# Substitutions in a helical minibinder against a bacterial CMP/dCMP-type deaminase

The binder covered a surface near the N-terminus of its target, a bacterial CMP/dCMP-type deaminase domain-containing protein. That surface comprised a loop, the helix following it and a neighbouring stretch of loop and strand, with lysines and arginines surrounding a few hydrophobic side chains.

Target sequence: MSDKLSVNKKNFMKRAIQLSEENMHENSGGPFGTVIVKDRKIIAEGFNQVTSLNDPTAHAEIVAIRIACQNLNVFHLTGAEIYCSCEPCPMCLAAIYWVQLDRIYYANTREDAQQIGFDDNTIYEELTKNKNQRRIPTIQILSKEGKQAFHTWEKKVDKIPY

Starting binder, 66 residues: MTLEEIEKEDEDPEDPLFYQAGVAMDRYFKTKSPEEKARYDREMQSAFDQGDAIMAKYAALRKAAQ

Structure prediction before any mutation:
């Protein structure tokens, strides 16, 4: 059985990898690049900008998702695929699900990233724990007052669902 | 054709198209001219189509040899 990738998919991943390398030379962030593709066209690119923006959420995937949605004026990317130079971390994976991308391609593994100092094991461990067992204390307060916004939202006739 | 003959012939004949599309893609992102971007996009899409045609050829040959 042949597992060959088509010419277009190879080139999209090559572009994501190029972005990861170019980003590294300019010290904008870690060596991670991403492209988002729909209908065989790159509709957005992203590279890690954590250190240039002082934004620890500015991973290549998040940057690319935000650019795609802003440029297309949408909040879902159904029908699109994402090419990541490295396997997405839990934050980026959740973002990919929220935006409803159809497919993820990746080159470097999570283990490869760990070997060069980008380790997300702690996040995975915390996600498996009950809230009261996590390292960051998570405390519920003012639950009755908080529900008022949800009641108002339920009655809102012009809300935009997502 | 037999599966053995197909595998011998299918030595990644689409690889030159990967390079060709890659050059067009690099130029696409470097140019500021909308006309040149459109041209490089057409070159990329043409290379993608030709690569798909080669891969479809060998997929059909493998299916027929089963």
């Amino acid at each position: 059985m042949s597992d060959k990738l088509s010419v277009n998919k190879k080139n999209f991943m090559k572009r994501a990898i190029q972005l990861s390398e170019e980003n590294m030379h300019e010290n904008s962030g870690g060596p991670f690049g991403t492209v988002i593709v729909k209908d065989r066209k790159i509709i957005a690119e992203g590279f890690n900008q954590v250190t240039s923006l002082n934004d620890p959420t500015a991973h290549a995937e998040i940057v690319a998702i935000r650019i795609a949605c802003q440029n297309l004026n949408v909040f879902h990317l159904t029908g699109a695929e994402i090419y990541c130079s490295c396997e997405p971390c839990p934050m980026c994976l959740a973002a990919i699900y929220w935006v409803q991308l159809d497919r993820i391609y990746y080159a470097n593994t999570r283990e490869d990233a760990q070997q060069i100092g980008f380790d997300d094991n702690t996040i995975y461990e915390e996600l498996t724990k009950n809230k009261n067992q996590r390292r960051i204390p998570t405390i519920q307060i003012l639950s009755k007052e908080g529900k008022q916004a949800f009641h108002t939202w339920e009655k809102k006739v012009d809300k935009i669902p997502y | 054709m037999t599966l053995e003959e197909i595998e011998k012939e299918d030595e990644d004949p689409e690889d030159p198209l990967f390079y060709q599309a890659g050059v067009a893609m690099d130029r696409y992102f470097k140019t500021k001219s909308p006309e040149e971007k459109a041209r490089y996009d057409r070159e990329m899409q043409s290379a993608f189509d030709q690569g798909d045609a080669i891969m479809a050829k060998y997929a059909a040959l493998r299916k027929a040899a089963q």

The structures and effects on binding described here were plausible estimates from computer modelling, and none was measured.

In the starting design, Phe18, Met25 and Phe29 of the binder's first helix and Phe48 and Met55 of its second lay against the target. Around them, acidic binder residues formed salt bridges with the target's Lys4, Arg40 and Lys41. Each step made one or more substitutions in the template, meaning the best design up to that point, and was compared with it.

## Step 1: Position 25

With serine in place of the binder's Met25, predicted binding was weaker. The methionine had rested against target Asn11, Phe12, Arg15 and Ile42, whereas serine only grazed Asn11. Binder Phe48 gained contact with Asn11, but the backbone hydrogen bonds from binder Phe18 and Gly22 to that residue disappeared. A short polar side chain probably left this partly hydrophobic patch unfilled.

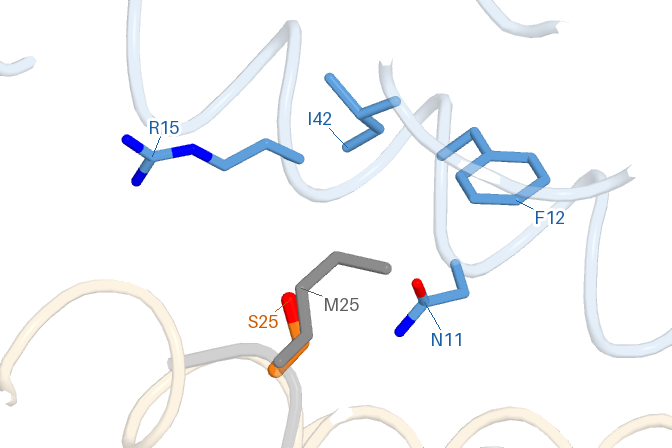
Serine in place of binder Met25 near target Asn11, Phe12, Arg15 and Ile42, with the old side chain gray, the new one orange and target residues blue. Only one of the repeated predictions is pictured each time, with dashes for its possible hydrogen bonds; the description keeps to bonds found in a majority of the models.

## Step 2: Position 25

Glycine in place of the binder's Met25 was predicted to weaken binding greatly. The model could no longer place the binder reliably. Glycine offered no side chain to target Phe12 and Ile42, and it also tends to destabilise helices, which may explain why it cost more than serine.

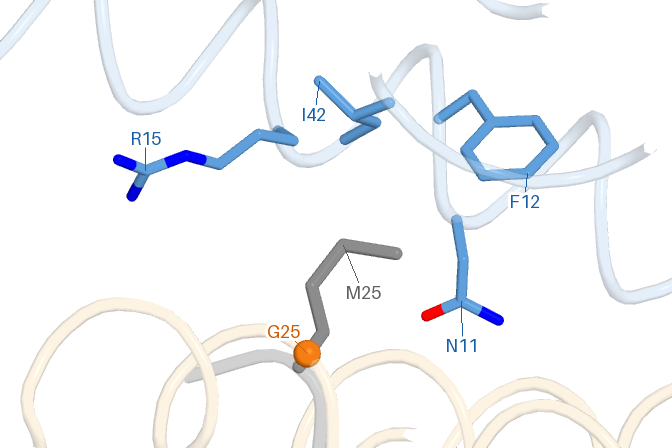
Glycine in place of binder Met25, laid onto the template's pose, with target Asn11, Phe12, Arg15 and Ile42.

## Step 3: Position 17

Alanine in place of the binder's Leu17 left predicted binding essentially unchanged. Both side chains only brushed target Val7, so the leucine's extra bulk appeared to add little. Binder Asp10 gained a backbone hydrogen bond to target Lys4 without evident benefit, and the template kept its leucine.

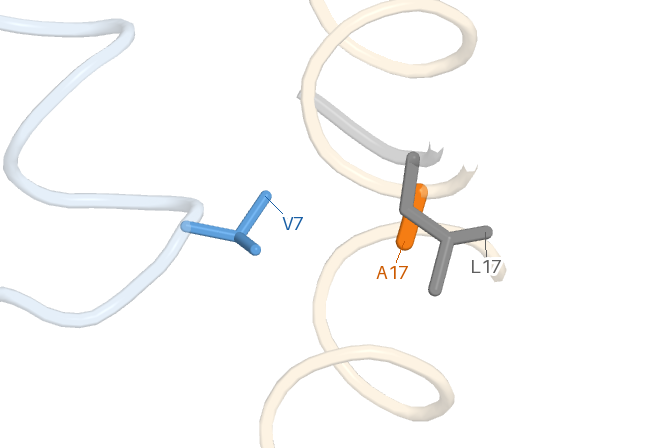
Alanine in place of binder Leu17, beside target Val7.

## Step 4: Position 29

With tyrosine in place of the binder's Phe29, the design was about as likely to bind as the template, by the model. Phenylalanine had lain against target Arg15, Ile42 and Glu45. Tyrosine kept only Ile42 and added a hydrogen bond to its backbone, while binder Met25 lost contact with Arg15 and Ile42. The new bond and the lost packing may have cancelled out, and phenylalanine was retained.

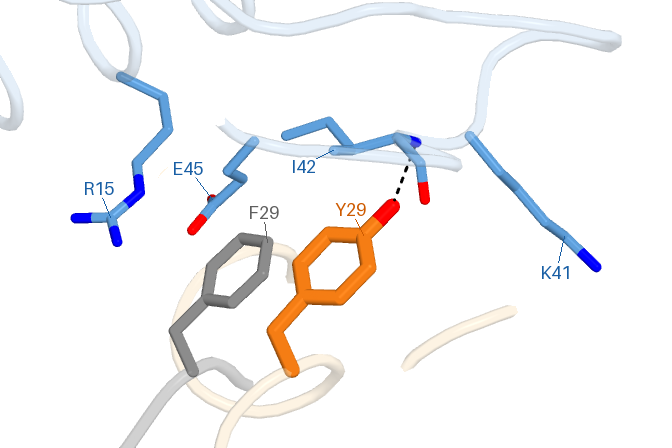
Tyrosine in place of binder Phe29, with target Arg15, Lys41, Ile42 and Glu45.

## Step 5: Position 51

Predicted binding was much weaker with phenylalanine in place of the binder's Gly51. Glycine, in the second helix, had made only marginal contact with target Val7, and the ring now pressed against both Ser6 and Val7. Although binder Asp10 gained a backbone hydrogen bond to target Lys4, binder Asp12 and Glu14 lost their salt bridges to it, and Glu14 left Val7. The added bulk seemed to disturb the fit around the target's N-terminal loop.

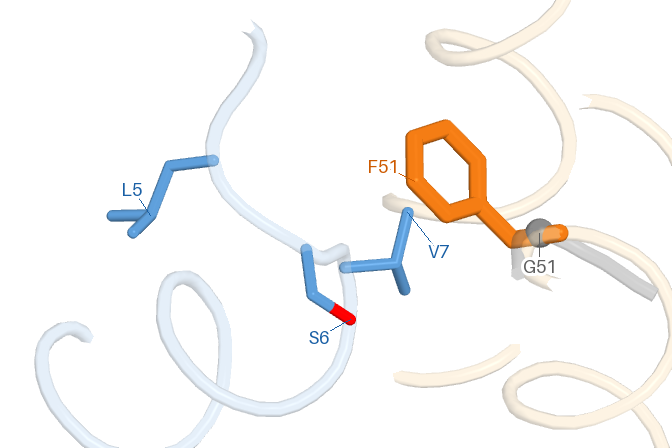
Phenylalanine in place of binder Gly51, with target Leu5, Ser6 and Val7.

## Step 6: Position 48

Methionine in place of the binder's Phe48 sharply reduced predicted binding. The ring had sat against target Val7, Asn8 and Phe12, and without it no dependable arrangement of the complex emerged. Methionine is also hydrophobic, so the result suggested that this site needed the flat, rigid shape of an aromatic side chain.

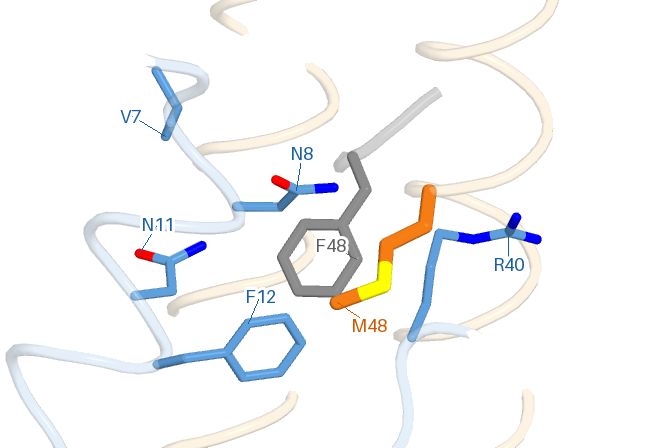
Methionine in place of binder Phe48, with target Val7, Asn8, Asn11, Phe12 and Arg40.

## Step 7: Positions 10, 21 and 22

The binder received tyrosine in place of Asp10, histidine in place of Ala21 and leucine in place of Gly22, and became far less likely to bind, by the model. Its position on the target was left uncertain. Asp10 had paired with target Lys4, Ala21 had lightly touched Val7 and Asn11, and Gly22 had made a backbone hydrogen bond to Asn11. Loss of the charge or crowding near Asn11 could have been responsible, but the effects could not be separated.

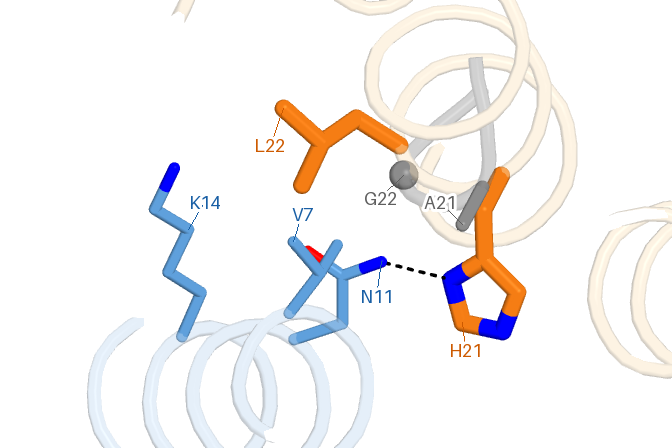
Histidine in place of binder Ala21 and leucine in place of Gly22, with target Val7, Asn11 and Lys14.

## Step 8: Position 14

Serine in place of the binder's Glu14 was predicted to weaken binding severely, and the modelled placement became unreliable. The glutamate had formed a salt bridge with target Lys4 and leaned against Val7. Serine lacked both its charge and its reach, and neighbouring binder Asp10 and Asp12 apparently could not compensate.

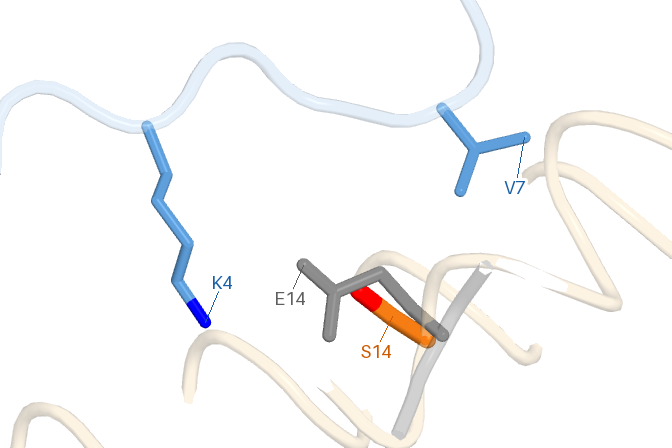
Serine in place of binder Glu14, laid onto the template's pose, with target Lys4 and Val7.

## Step 9: Position 49

With phenylalanine in place of the binder's Asp49, predicted binding fell steeply. The aspartate had formed a salt bridge with target Arg40, and the variant settled into no trustworthy pose. Aromatic rings can stack against arginine, but here a compact carboxylate appeared to be the better partner.

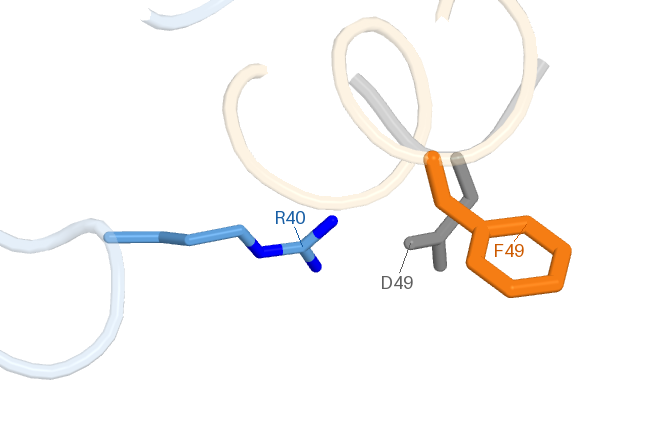
Phenylalanine in place of binder Asp49, laid onto the template's pose, with target Arg40.

## Step 10: Positions 18, 26 and 29

Tryptophan in place of the binder's Phe18, tyrosine in place of Asp26 and tyrosine in place of Phe29 together gave much weaker predicted binding. Phe18 had contacted target Lys10, Asn11 and Lys14, with a backbone hydrogen bond to Asn11, but tryptophan kept only Lys10. Tyr26 offered no lasting replacement for the aspartate's hydrogen bond to target Gln18, while Tyr29 behaved as in step 4.

Binder Asp15 gained a salt bridge to target Lys4, but Asp12 and Glu14 lost theirs, and Glu14 moved off Val7. Since Tyr29 alone had been neutral, the damage probably involved position 18, position 26 or the combination.

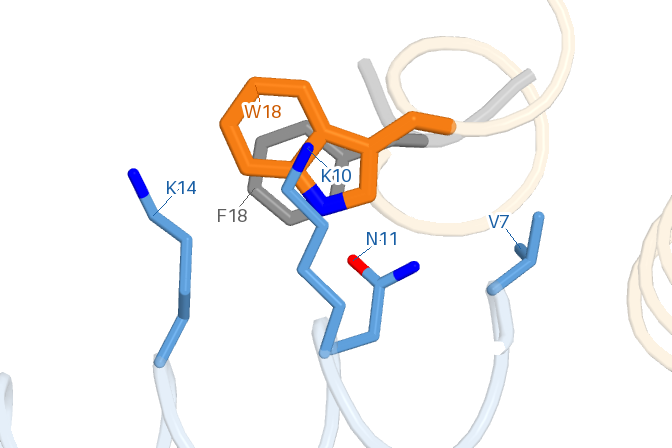
Tryptophan in place of binder Phe18, with target Val7, Lys10, Asn11 and Lys14.

## Step 11: Position 45

Predicted binding was reduced by leucine in place of the binder's Gln45. Glutamine had lain along target Arg40 and hydrogen-bonded to both its side chain and its backbone. Leucine preserved the packing but could make neither bond, which pointed to the amide as the useful feature.

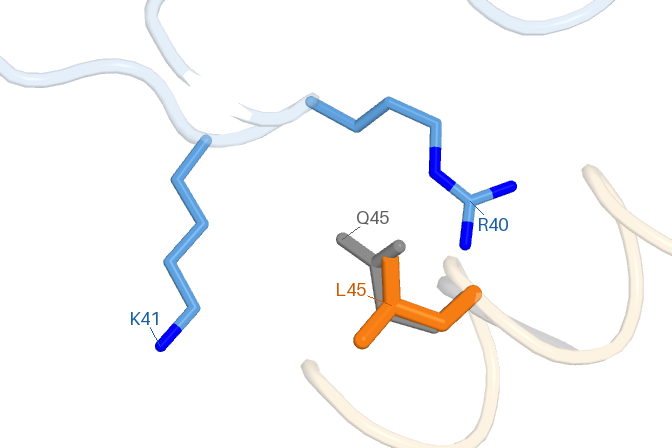
Leucine in place of binder Gln45, with target Arg40 and Lys41.

## Step 12: Position 48

Tyrosine in place of the binder's Phe48 was predicted to strengthen binding. The ring kept its contacts with target Val7, Asn8 and Phe12, extended them to Asn11 and Arg40, and formed a hydrogen bond to Asn11. Meanwhile, binder Ala21 took over from Phe18 in making a backbone hydrogen bond to Asn11. Tyrosine probably succeeded by preserving the aromatic shape that methionine had lacked while adding a hydroxyl beside a polar partner. This variant became the template.

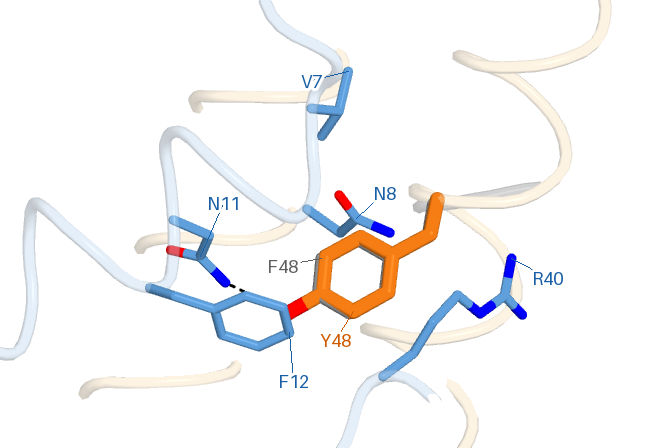
Tyrosine in place of binder Phe48, with target Val7, Asn8, Asn11, Phe12 and Arg40.

## Step 13: Positions 9, 14 and 54

With glutamine in place of the binder's Glu9, glutamine in place of Glu14 and threonine in place of Ile54, predicted binding was far weaker. The binder adopted a different pose, in which Gln14 lay against and hydrogen-bonded to target Arg40, replacing the glutamate's contacts with Lys4 and Val7. Positions 9 and 54 made no persistent target contact before or after. Given step 8, losing the charge at position 14 was a plausible cause, though it was not isolated here.

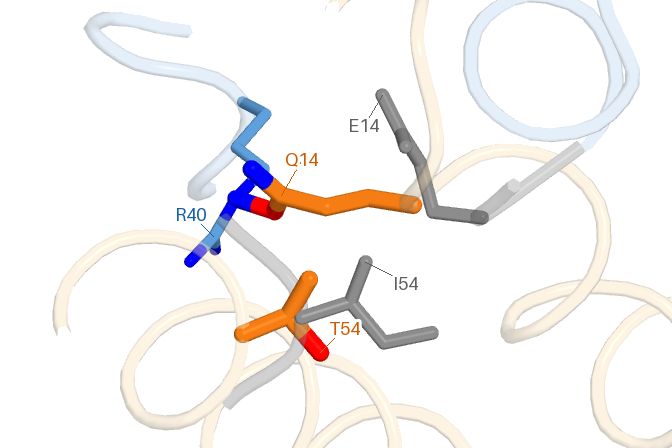
Glutamine in place of binder Glu14 and threonine in place of Ile54, with the old binder laid onto the new pose and target Arg40 drawn.

## Step 14: Positions 11, 13 and 18

The binder took lysine in place of Glu11, lysine in place of Pro13 and glutamine in place of Phe18, and predicted binding improved. Glu11 and Pro13 had only skimmed target Lys4, and neither new lysine held a target contact. Binder Gln18 rested against target Val7 and Lys10, where the phenylalanine had met Lys10, Asn11 and Lys14.

Salt bridges from binder Asp12 to target Lys4 and from binder Asp15 to target Lys10 were lost, as was the contact of binder Glu14 with Val7. The contacts therefore did not explain the gain, and no single substitution could be credited. All three were carried into the new template.

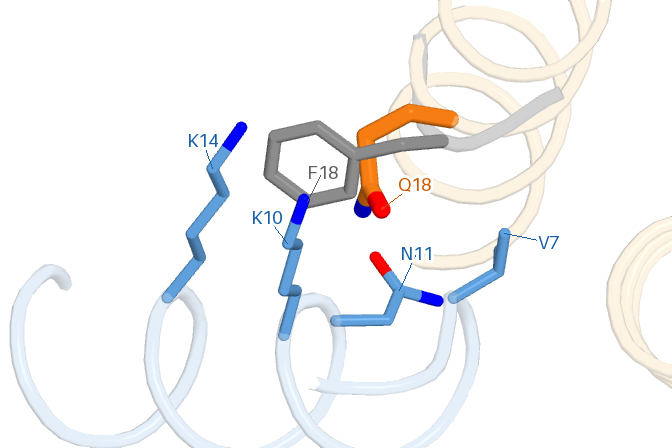
Glutamine in place of binder Phe18, with target Val7, Lys10, Asn11 and Lys14.

## Step 15: Position 18

Serine in place of the binder's Gln18 made little difference to predicted binding. The glutamine's packing against target Val7 and Lys10 faded to slight contact, while binder Gly22 gained a backbone hydrogen bond to target Asn11. A large side chain thus seemed unnecessary here, and the template kept glutamine.

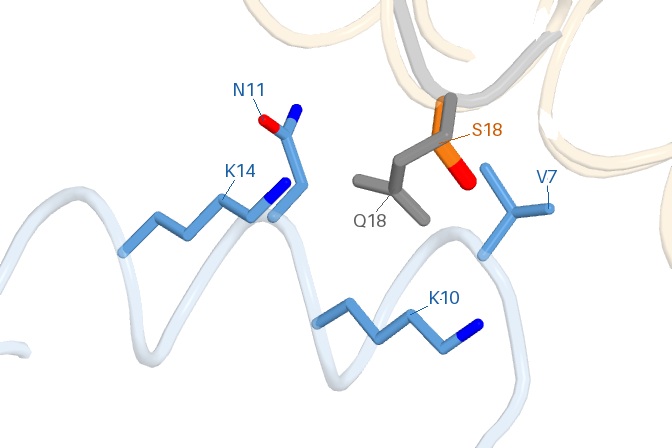
Serine in place of binder Gln18, with target Val7, Lys10, Asn11 and Lys14.

## Step 16: Position 21

Lysine in place of the binder's Ala21 made the design much less likely to bind, by the model, and no well-defined complex was obtained. Alanine had sat close enough to target Asn11 for a backbone hydrogen bond. A long, positive side chain probably found little room there, on an already basic surface, which was consistent with the result for the histidine-containing variant in step 7.

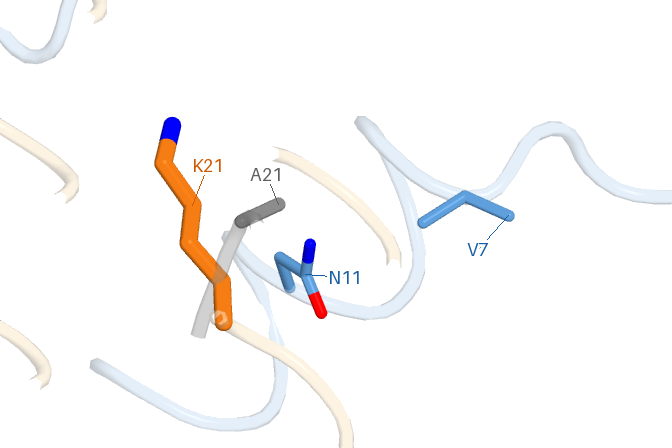
Lysine in place of binder Ala21, with target Val7 and Asn11.

## The final design

The best design came from step 14 and differed from the start by Lys11, Lys13, Gln18 and Tyr48. Its predicted binding was far stronger than that of the starting design, and its interface was modelled with confidence.

Final sequence: MTLEEIEKEDKDKEDPLQYQAGVAMDRYFKTKSPEEKARYDREMQSAYDQGDAIMAKYAALRKAAQ

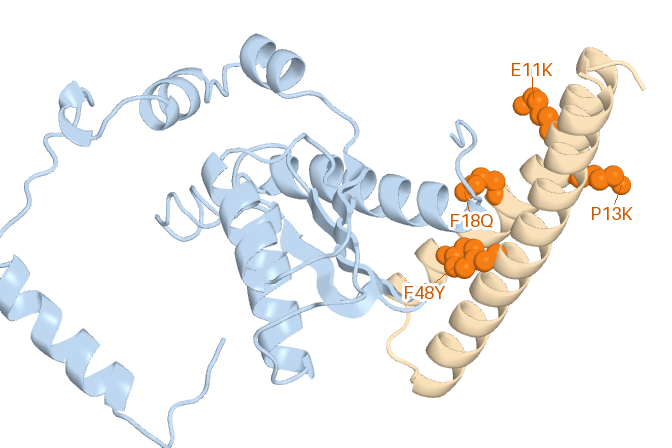
The whole final complex, with the target pale blue, the binder pale orange and side chains that differ from the start as orange spheres.

## What the target wanted from a binder

The predictions favored an aromatic side chain at binder position 48, against target Val7, Asn8 and Phe12, with tyrosine preferred and able to hydrogen-bond to Asn11. Position 25 called for a long hydrophobic side chain, such as methionine, reaching target Phe12 and Ile42. Binder position 29 accepted phenylalanine or tyrosine beside Ile42, while binder positions 17 and 18 tolerated small residues.

Around this core, the predictions favored acidic and polar partners for the target's basic residues: binder Glu14 for Lys4, and binder Asp49 and Gln45 for Arg40. Binder Asp10, Asp41 and Asp52 also formed salt bridges, and Met55 covered the target's N-terminal loop, but none was tested alone. Binder Arg62 remained near the like charge of target Lys4, a possible liability that was also untested.

The changes to avoid, by the model, were shrinking Met25, removing the ring at position 48, removing the charge of Glu14 or Asp49, and making Gln45 hydrophobic. Binder positions 21 and 51, and possibly 22, were best kept small, probably so that the helices could sit close to target Val7 and Asn11.